Target: MmcQ/YjbR family DNA-binding protein, from Alphaproteobacteria.

Target sequence: MTRTDLIALYEAAIAASGKYPRKGKANPYTSANGHMFSQINKDDQLGIRLPKARQQDLLDSHGAGPFKSYGATMRDYVCLTEEMLGDPALITALLDEGFAFVSAMPPGGKK

Starting binder: SNKDYVAEMKIKLEEAKELVALEKDPVKKKELEKALKALEKLGEKEKKMTKKTLVRLFSKRFDSLKKITTDKYVLEAVEAMEFILRDSQ

Computed backbone of the complex, before any changes:
Amino acid sequence: MTRTDLIALYEAAIAASGKYPRKGKANPYTSANGHMFSQINKDDQLGIRLPKARQQDLLDSHGAGPFKSYGATMRDYVCLTEEMLGDPALITALLDEGFAFVSAMPPGGKK
Amino acid sequence: SNKDYVAEMKIKLEEAKELVALEKDPVKKKELEKALKALEKLGEKEKKMTKKTLVRLFSKRFDSLKKITTDKYVLEAVEAMEFILRDSQ
């Protein structure tokens, strides 16, 4: 899958939810409540920030492991597999879960 | 390590530099280029600093950029850098 195809898939999944805008230009991401909850890295992988129980569930069900950027593991992120990316409804569902996860956190940002 | 954070931010920084190159206000453009250059130089010194100090200095540069620009995509690139810096392990 090319980066252009991945971005198109990501944007379509975001639009299907309609709850949060896609941010960024060349490096797309989503945020809510002052927290990022999804992003596309330089290696053309989609990461979604999810609760620990869901991280374990997706590791068990799909082999989806941690999400990294230049060797740094991003806290709470699951790296979606190619199999998962073949299921647009799953992508939207996981984005909505990430949105809910960060929306329940204390607001991010200054003070 | 600090090099992992700086490498990820370098990608976002390059996006910000490209967007600033399109800025039409020459005074604002010069200010933004100066601020981005300061961020780049800070990243080159990462091995000489603790993570706590690096986070503090990057945050100062991010705040400076936000005061200069209203460009949506430049602000979003800065926001992404802030999130990555905060949320990396």
């Amino acid at each position: 899958m090319t980066r252009t195809d991945l971005i198109a898939l990501y944007e379509a999944a975001i639009a299907a939810s309609g709850k949060y805008p896609r941010k960024g230009k060349a490096n797309p991401y989503t945020s809510a409540n002052g927290h990022m909850f999804s992003q596309i890295n330089k290696d053309d992988q989609l990461g979604i920030r999810l609760p620990k129980a869901r991280q374990q569930d997706l590791l068990d069900s799909h082999g989806a492991g941690p999400f990294k950027s230049y060797g740094a593991t991003m806290r709470d992120y699951v790296c979606l597999t190619e199999e998962m990316l073949g299921d647009p409804a799953l992508i939207t569902a996981l984005l909505d879960e990430g949105f809910a996860f960060v929306s329940a956190m204390p607001p991010g940002g200054k003070k | 390590s600090n090099k992992d954070y700086v490498a990820e931010m370098k990608i976002k920084l390059e996006e910000a530099k490209e967007l600033v190159a399109l800025e039409k206000d020459p005074v604002k453009k010069k200010e933004l280029e100066k601020a981005l250059k300061a961020l780049e130089k800070l990243g080159e010194k990462e091995k000489k600093m603790t993570k706590k100090t690096l986070v503090r200095l990057f945050s100062k540069r991010f705040d400076s950029l936000k005061k200069i620009t209203t460009d949506k995509y430049v602000l979003e690139a800065v926001e992404a850098m802030e999130f990555i810096l905060r949320d990396s392990q």

The structures are modelled, and every effect on binding described here comes from a computed interface score, not an experiment.

## Variant 1: positions 4, 11 and 76

The first variant carried Asp4→Phe/Ile11→Thr/Glu76→Val. In the starting binder, which served as the first reference, Asp4 and Ile11 sat on helix 1. Asp4 lay against the target's Gly71 and Ala72, and Ile11 against its Lys42 and Tyr70. Glu76, on helix 4, touched the target's Lys23 and Tyr29 and hydrogen-bonded to the backbone of Gly24.

Compared with the reference, the triple mutant was predicted to bind far more loosely, so the starting binder remained the reference. The model found no pose it could trust, so the new contacts are unknown. Valine cannot replace glutamate's charge near Lys23, which may have contributed.

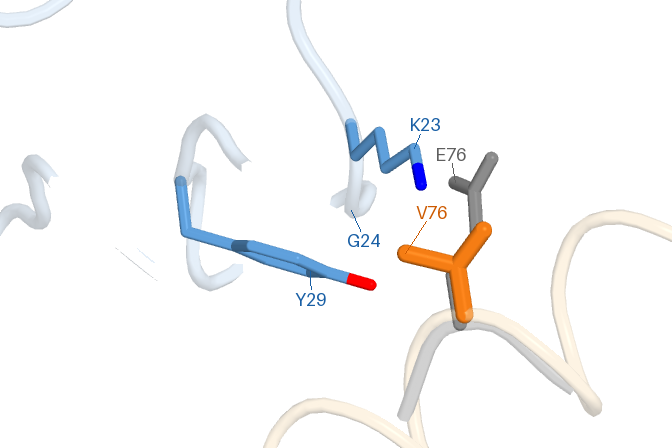
Glu76→Val laid onto the earlier pose, with the old side chain in gray, the new one in orange and the target's Lys23, Gly24 and Tyr29 in blue. These views use one predicted model apiece and draw its polar contacts as dashes; the description keeps to bonds found in a majority of the models.

## Variant 2: positions 11, 15 and 86

This variant combined Ile11→Met/Glu15→Trp/Arg86→Ala. Glu15, on helix 1, hydrogen-bonded to the target's Asn27 and to the backbone of Lys25 and Ala26. Arg86, on helix 4, hydrogen-bonded to His35 and to the backbone of Gly34. Ile11 touched Lys42 and Tyr70.

Predicted binding was flat against the reference, which was kept. The pose shifted: Met11 and Trp15 both lay against the target's Tyr70, while Asp4 lost its contacts. New nonpolar and aromatic contacts with Tyr70 may have offset the lost hydrogen bonds.

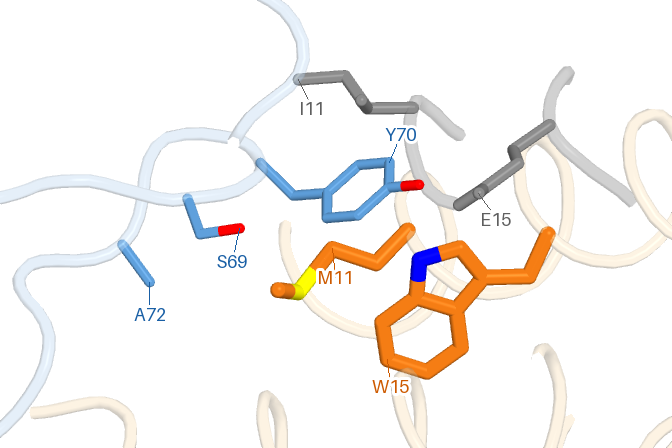
Glu15→Trp and Ile11→Met near the target's Ser69, Tyr70 and Ala72, with the old binder laid onto the new pose.

## Variant 3: positions 15, 73, 76 and 83

Here the mutations were Glu15→Lys/Tyr73→Glu/Glu76→Asn/Phe83→Asp. The last three lie on helix 4. Tyr73 rested on the target's Gly24 and Lys25, and Phe83 reached Tyr29, Ser31, Gly34, His35 and Met36.

The model said that this set greatly weakened the interface with the target, and the reference stood. No reliable pose emerged. A charged aspartate is a poor substitute for phenylalanine among so many contacts, a likely but unisolated cost.

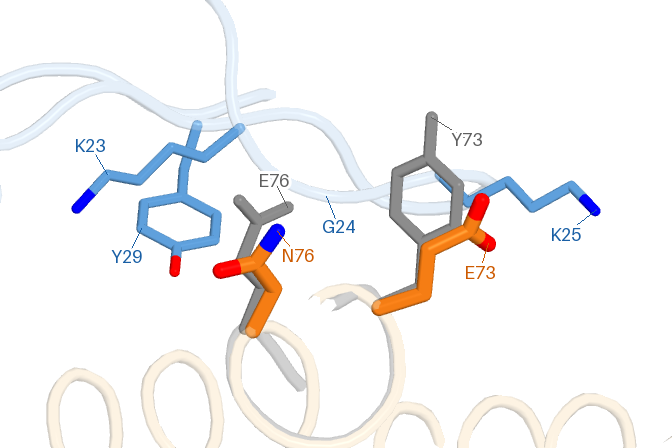
Glu76→Asn and Tyr73→Glu laid onto the earlier pose, near the target's Lys23, Gly24, Lys25 and Tyr29.

## Variant 4: positions 7, 63, 86 and 87

The next set was Ala7→Leu/Asp63→Glu/Arg86→His/Asp87→Ile. Ala7, on helix 1, only grazed the target's Tyr70, and Asp63, on helix 3, had no steady contact. Arg86 held Gly34 and His35, while Asp87, near the end of helix 4, formed a salt bridge with the target's Arg49 and a backbone-to-backbone hydrogen bond with Arg75.

With these mutations, the complex was predicted to form far less readily, and the reference was unchanged. The pose was again too uncertain to read. Isoleucine has no charge with which to pair Arg49, a plausible part of the loss.

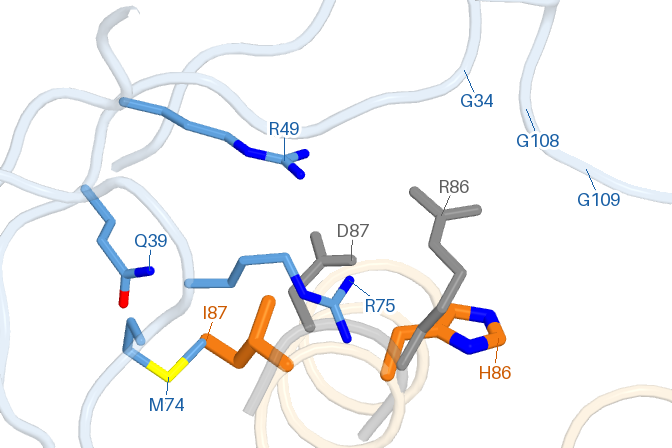
Arg86→His and Asp87→Ile laid onto the earlier pose, near target residues including Gly34, Arg49 and Arg75.

## Variant 5: positions 15, 76 and 87

Glu15→Trp/Glu76→Asn/Asp87→Ser replaced three acidic residues. In the reference, they met the target's Lys25–Asn27 stretch, its Lys23–Gly24 region with Tyr29, and its Arg49 and Arg75, respectively.

The triple mutant was predicted to give much looser binding than the reference, which was retained. No dependable pose was obtained. Removing three negative charges facing a basic part of the target may explain the drop, though their shares cannot be separated.

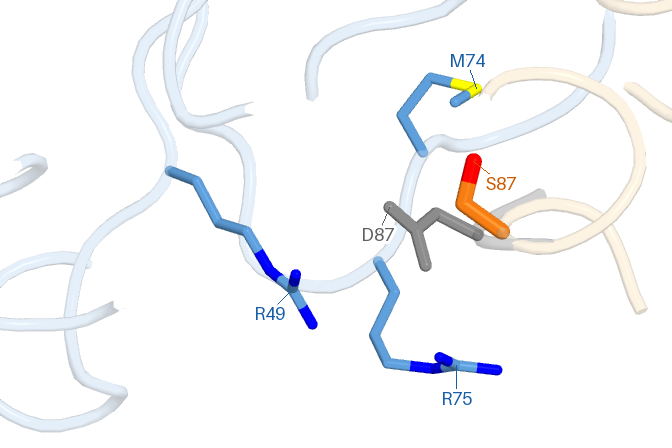
Asp87→Ser laid onto the earlier pose, near the target's Arg49, Met74 and Arg75.

## Variant 6: positions 8, 12, 42 and 64

This variant carried Glu8→Phe/Lys12→Ile/Leu42→Ile/Ser64→Lys. On helix 1, Glu8 touched the target's Ser69 and Tyr70, and Lys12 touched Asn27. Leu42 and Ser64, on helices 2 and 3, had no steady target contact.

Predicted binding went up against the reference, and this variant became the new one. Phe8 now met Tyr70 and Ala72, and Ile12 met Tyr70. Glu15 exchanged its hydrogen bond to the backbone of Ala26 for a salt bridge with the target's Lys42. Nonpolar side chains probably suit the Tyr70 surface better than charged ones, although four mutations arrived together.

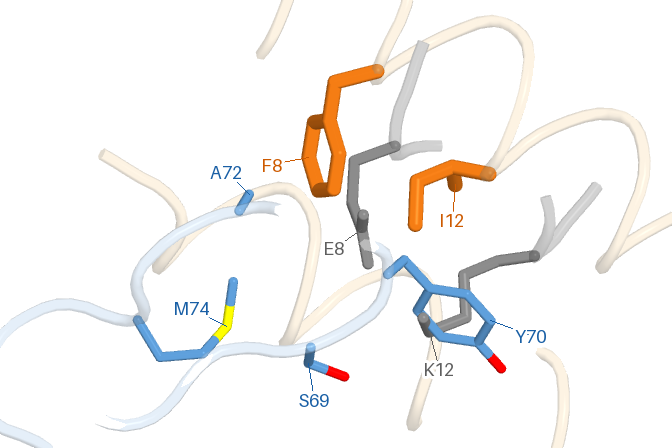
Glu8→Phe and Lys12→Ile near the target's Ser69, Tyr70, Ala72 and Met74, with the old binder laid onto the new pose.

## Variant 7: positions 11, 73, 79 and 84

The mutations were Ile11→Arg/Tyr73→Phe/Glu79→Lys/Ile84→Arg. Ile11 now touched only the target's Tyr70, and Tyr73 still met Gly24 and Lys25. Glu79 made a salt bridge with Lys23 and a hydrogen bond to Tyr29. Ile84 lay against Gln39, Tyr70 and Met74.

The model said that the interface was severely weakened, so the reference from variant 6 stayed. The binder adopted a different pose, with Phe73 against Asn27, Gln39, Ile40, Asn41 and Tyr70. Lys79 had no steady contact, perhaps because its positive charge is unsuited to a site beside Lys23.

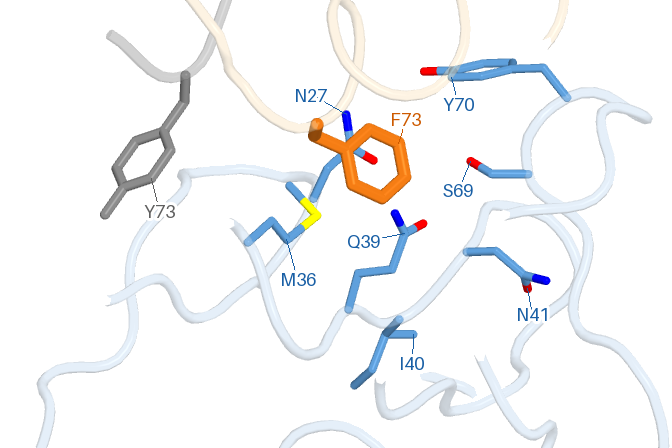
Tyr73→Phe near target residues including Asn27, Gln39, Ile40 and Tyr70, with the old binder laid onto the new pose.

## Variant 8: positions 11, 43 and 73

Ile11→Leu/Gly43→Val/Tyr73→Asp came next. Ile11 touched the target's Tyr70, Gly43 on helix 2 had no steady contact, and Tyr73 touched Gly24 and Lys25.

The mutated binder's complex was predicted to form more readily, making it the new reference. Leu11 kept the Tyr70 contact, and Asp73 kept only Lys25. An acidic side chain beside a lysine is a reasonable match in charge, but no variant isolated it.

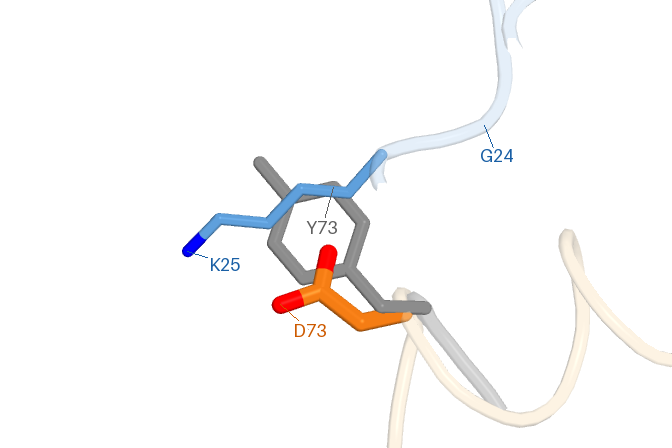
Tyr73→Asp near the target's Gly24 and Lys25.

## Variant 9: positions 11, 15, 73 and 79

This set was Leu11→Phe/Glu15→Ala/Asp73→Glu/Glu79→Ala. Before the change, Leu11 touched the target's Tyr70, Glu15 paired with Lys42, Asp73 met Lys25, and Glu79 engaged Lys23 and Tyr29.

Compared with the reference, it was predicted to bind more loosely, and it was not carried forward. Phe11 added Gly71 to its Tyr70 contact, and Glu73 still met Lys25. The alanines, however, could form neither salt bridge, which is a likely reason.

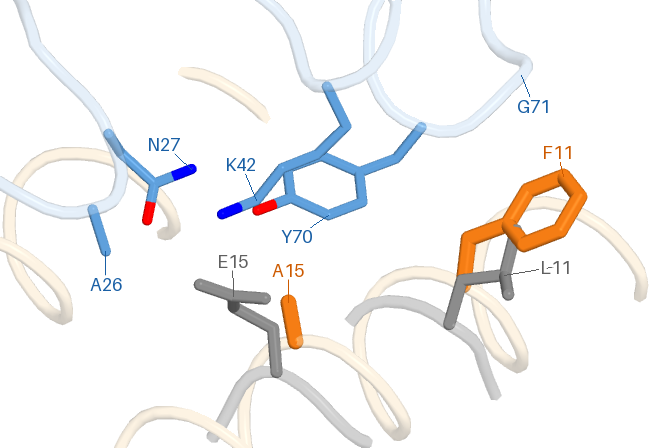
Glu15→Ala and Leu11→Phe near target residues including Lys42, Tyr70 and Gly71.

## Variant 10: positions 19, 31 and 70

Leu19→Val/Glu31→Lys/Thr70→Lys fell mostly outside the interface. Leu19, on helix 1, barely reached the target's Ala26. Glu31, on helix 2, and the binder's Thr70, in a loop, had no steady contact.

Predicted binding was up against the reference, which this variant replaced. None of the three new side chains held a steady target contact, so the interface does not explain the gain.

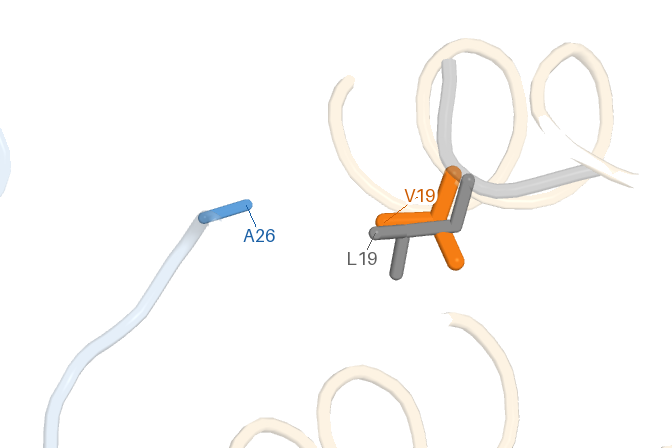
Leu19→Val near the target's Ala26.

## Variant 11: positions 7, 38 and 65

Ala7→Pro/Ala38→Glu/Leu65→Met changed residues on helices 1, 2 and 3, none of which steadily touched the target.

The model said that the interface would be left essentially intact, and the reference was kept. The new residues made no steady contacts either, which fits the flat result. Elsewhere, Glu76 touched the target's Tyr29 and Ile84 touched Met36.

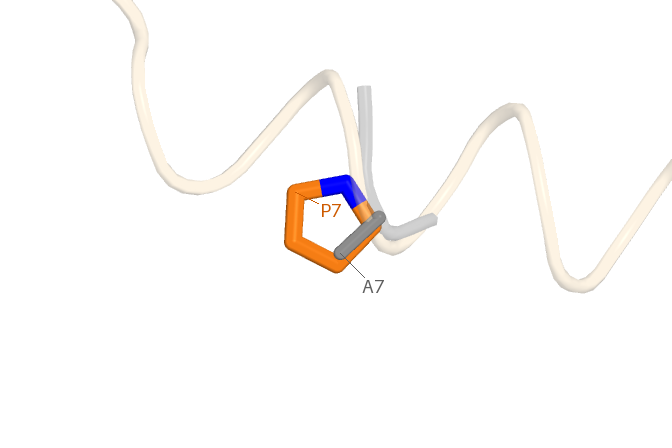
Ala7→Pro, with no target residue close enough to be drawn.

## Variant 12: positions 76, 80 and 83

Glu76→Leu/Ala80→Ile/Phe83→Leu all fell on helix 4. Glu76 met the target's Lys23 and the backbone of Gly24, Ala80 touched Tyr29, and Phe83 spanned Tyr29 to Met36.

The complex was predicted to form far less readily, leaving the reference in place. The modelled pose was not trustworthy. Leucine at 76 has no charge for Lys23, one possible cause among three.

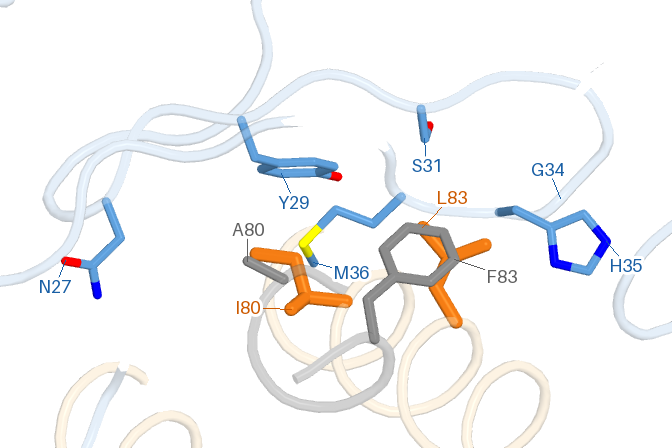
Phe83→Leu and Ala80→Ile near target residues including Tyr29, Ser31, His35 and Met36.

## Variant 13: positions 8, 12 and 51

The mutations were Phe8→Leu/Ile12→Val/Lys51→Thr. Phe8 lay on the target's Tyr70 and Ala72, and Ile12 on Tyr70. Lys51, on helix 3, had no steady contact.

This variant was predicted to bind much more loosely than the reference, which stayed. Yet Leu8 and Val12 touched the same target residues as before. The listed contacts therefore do not account for so large a loss.

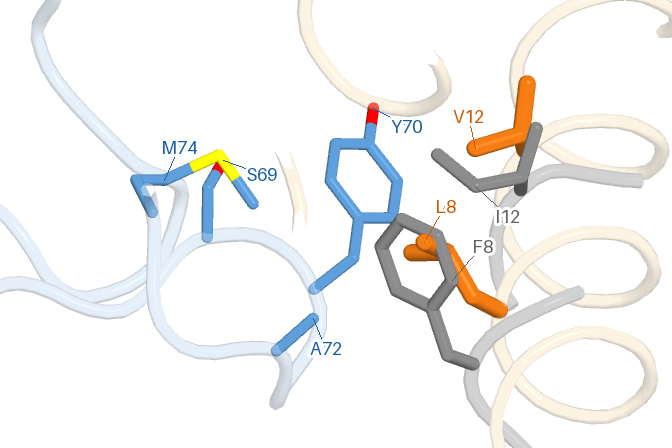
Phe8→Leu and Ile12→Val near the target's Ser69, Tyr70, Ala72 and Met74.

## Variant 14: positions 11, 76, 79 and 83

Leu11→Val/Glu76→Leu/Glu79→Ser/Phe83→Val altered the Tyr70 contact on helix 1, both glutamates near the target's Lys23, and the phenylalanine against Tyr29 through Met36.

Predicted binding was far down against the reference, which was retained. Without a confident pose, the replacements' contacts cannot be described. Losing two negative charges near Lys23 is a plausible contributor.

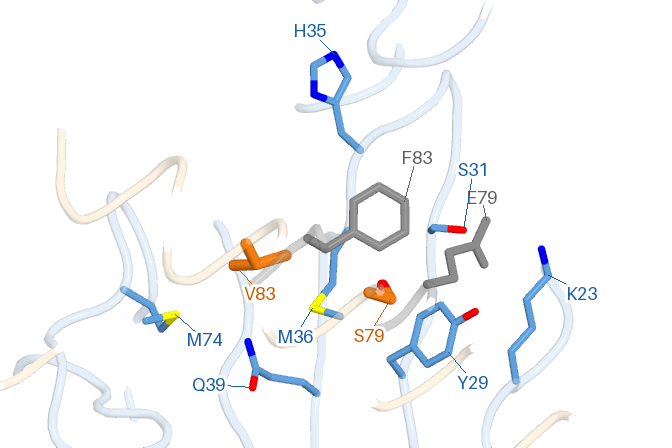
Phe83→Val and Glu79→Ser laid onto the earlier pose, near target residues including Lys23, Tyr29, His35 and Met36.

## Variant 15: positions 8, 11 and 87

Phe8→Ile/Leu11→Ile/Asp87→Glu were milder changes. Phe8 and Leu11 shared the target's Tyr70, and Asp87 paired with Arg49.

The model said that the interface was weakened, so the reference did not change. Glu87 kept the salt bridge and added a hydrogen bond to the backbone of Met36, but Ile8 met Gly71 and Ala72 instead of Tyr70. Losing an aromatic contact there may have mattered.

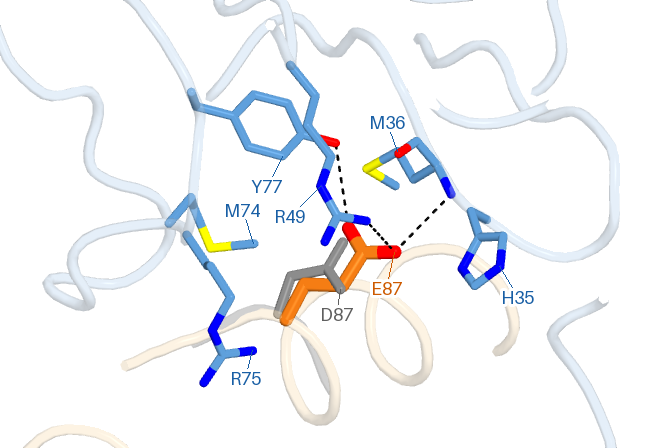
Asp87→Glu near target residues including Met36, Arg49 and Arg75.

## Variant 16: positions 12, 76 and 77

Ile12→Ala/Glu76→Met/Ala77→His came next. Ile12 touched the target's Tyr70, Glu76 met Lys23 and Gly24, and Ala77, on helix 4, had no steady contact.

The complex was predicted to form far less readily, and the reference held. Ala12 only brushed Tyr70, and His77 only brushed Asn27. Met76 still touched Lys23 and Gly24, but it offers no charge to the lysine, a possible part of the loss.

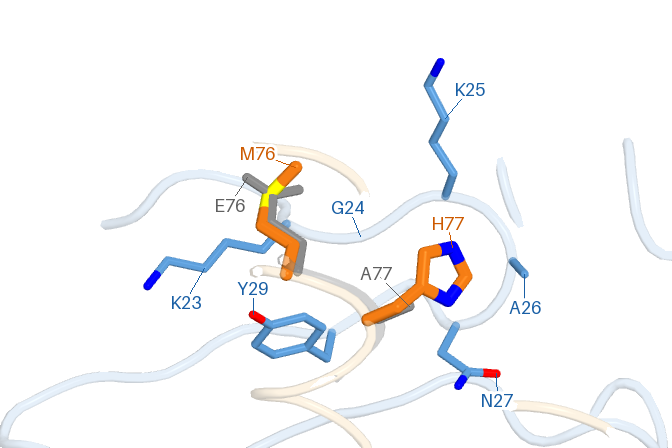
Glu76→Met and Ala77→His near target residues including Lys23, Gly24, Asn27 and Tyr29.

## Variant 17: positions 8, 11, 77 and 80

This variant carried Phe8→Ser/Leu11→Ala/Ala77→Gly/Ala80→Arg. Phe8 and Leu11 met the target's Tyr70, Ala77 had no steady contact, and Ala80 touched Tyr29.

It was predicted to bind about as tightly as the reference, which was kept. Ser8 hydrogen-bonded to the backbone of Tyr70, and Ala11 still touched that residue. Arg80 hydrogen-bonded to Gln39, Tyr70 and the backbone of Asn27 and Ile40. Those polar contacts may have compensated for the smaller side chains on helix 1.

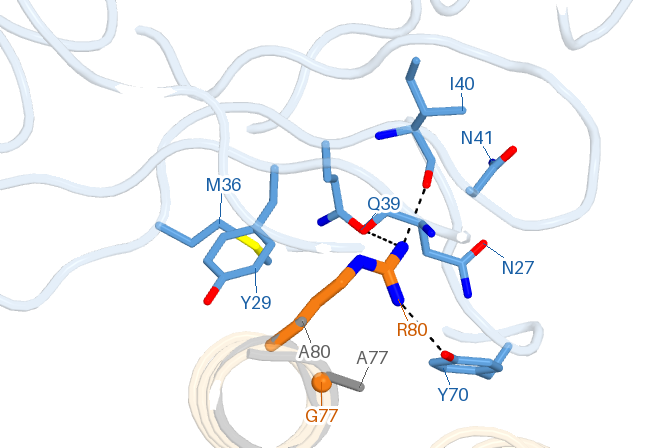
Ala80→Arg and Ala77→Gly near target residues including Asn27, Tyr29, Gln39 and Tyr70.

## Variant 18: positions 8, 11 and 88

Phe8→Asn/Leu11→Ile/Ser88→Tyr paired two helix 1 changes with one in the C-terminal loop. Phe8 touched the target's Tyr70 and Ala72, Leu11 touched Tyr70, and Ser88 made a backbone hydrogen bond to Arg75.

Predicted binding was flat against the reference, which stayed. Asn8 hydrogen-bonded to the backbone of Tyr70 and Gly71. Tyr88 kept its backbone bond and gained contacts with Ala72 and Met74, which may have balanced the loss of Phe8.

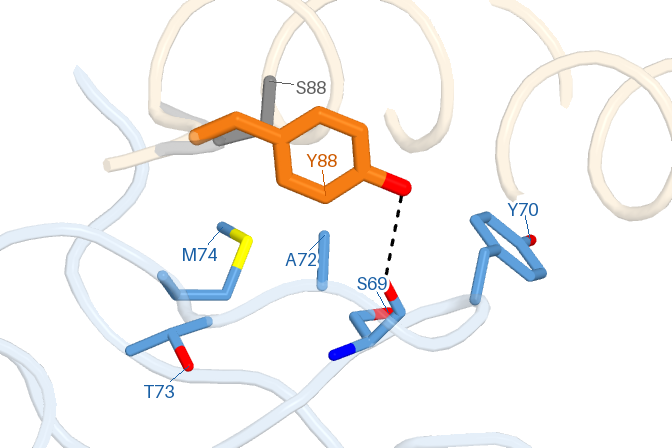
Ser88→Tyr near target residues including Ser69, Ala72 and Met74.

## Variant 19: positions 8, 79 and 83

The mutations were Phe8→Arg/Glu79→Met/Phe83→Ser. Phe8 met the target's Tyr70 and Ala72, Glu79 bound Lys23 and Tyr29, and Phe83 covered Tyr29 through Met36.

The model said that the interface was weakened, and the reference was unchanged. Arg8 met Gly71 and Ala72, Met79 only skimmed Tyr29, and Ser83 kept Met36 alone. Serine is probably too small to replace phenylalanine's broad contact.

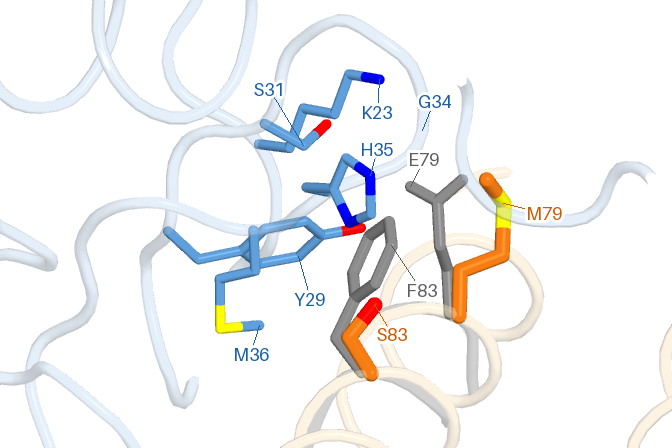
Phe83→Ser and Glu79→Met near target residues including Lys23, Tyr29, His35 and Met36.

## The best design

The best design overall was variant 10, which combined the mutations of variants 6, 8 and 10. Its predicted binding was far better than the starting binder's.

Final binder: SNKDYVAFMKLILEEAKEVVALEKDPVKKKKLEKALKALEKIVEKEKKMTKKTLVRLFSKRFDKLKKITKDKDVLEAVEAMEFILRDSQ

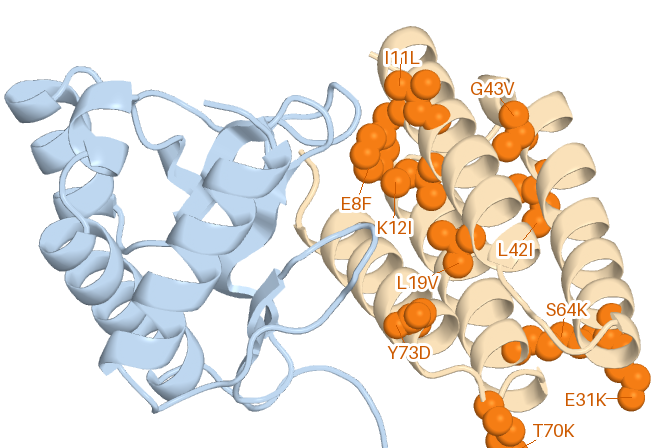
The whole final complex, with the target in pale blue, the binder in pale orange and the side chains that differ from the start as orange spheres.

## What this target wants from a binder

The predictions favor a helix 4 that combines acidic residues with one large aromatic. Phe83 covers the target's Tyr29, Ser31, Gly34, His35 and Met36, and every set that replaced it scored worse. Glu76 and Glu79 face Lys23, and Asp87 pairs with Arg49. Sets that changed any of these also lost ground, even when glutamate preserved the charge at 87. An acidic residue at 73 can sit beside Lys25, with aspartate in the best design.

On helix 1, the predictions favor nonpolar residues at 8, 11 and 12 around the target's Tyr70. Position 12 appears to want isoleucine, since sets with valine or alanine fell sharply. Positions 8 and 11 are more forgiving: serine or asparagine at 8, and alanine or isoleucine at 11, appeared in sets that held level. Glu15 can pair with Lys42.

The changes to avoid are lysine at 15 or 79, uncharged residues at 76, and small or acidic ones at 83. Because mutations were always made in groups, each of these lessons is a leaning, not a proven single effect.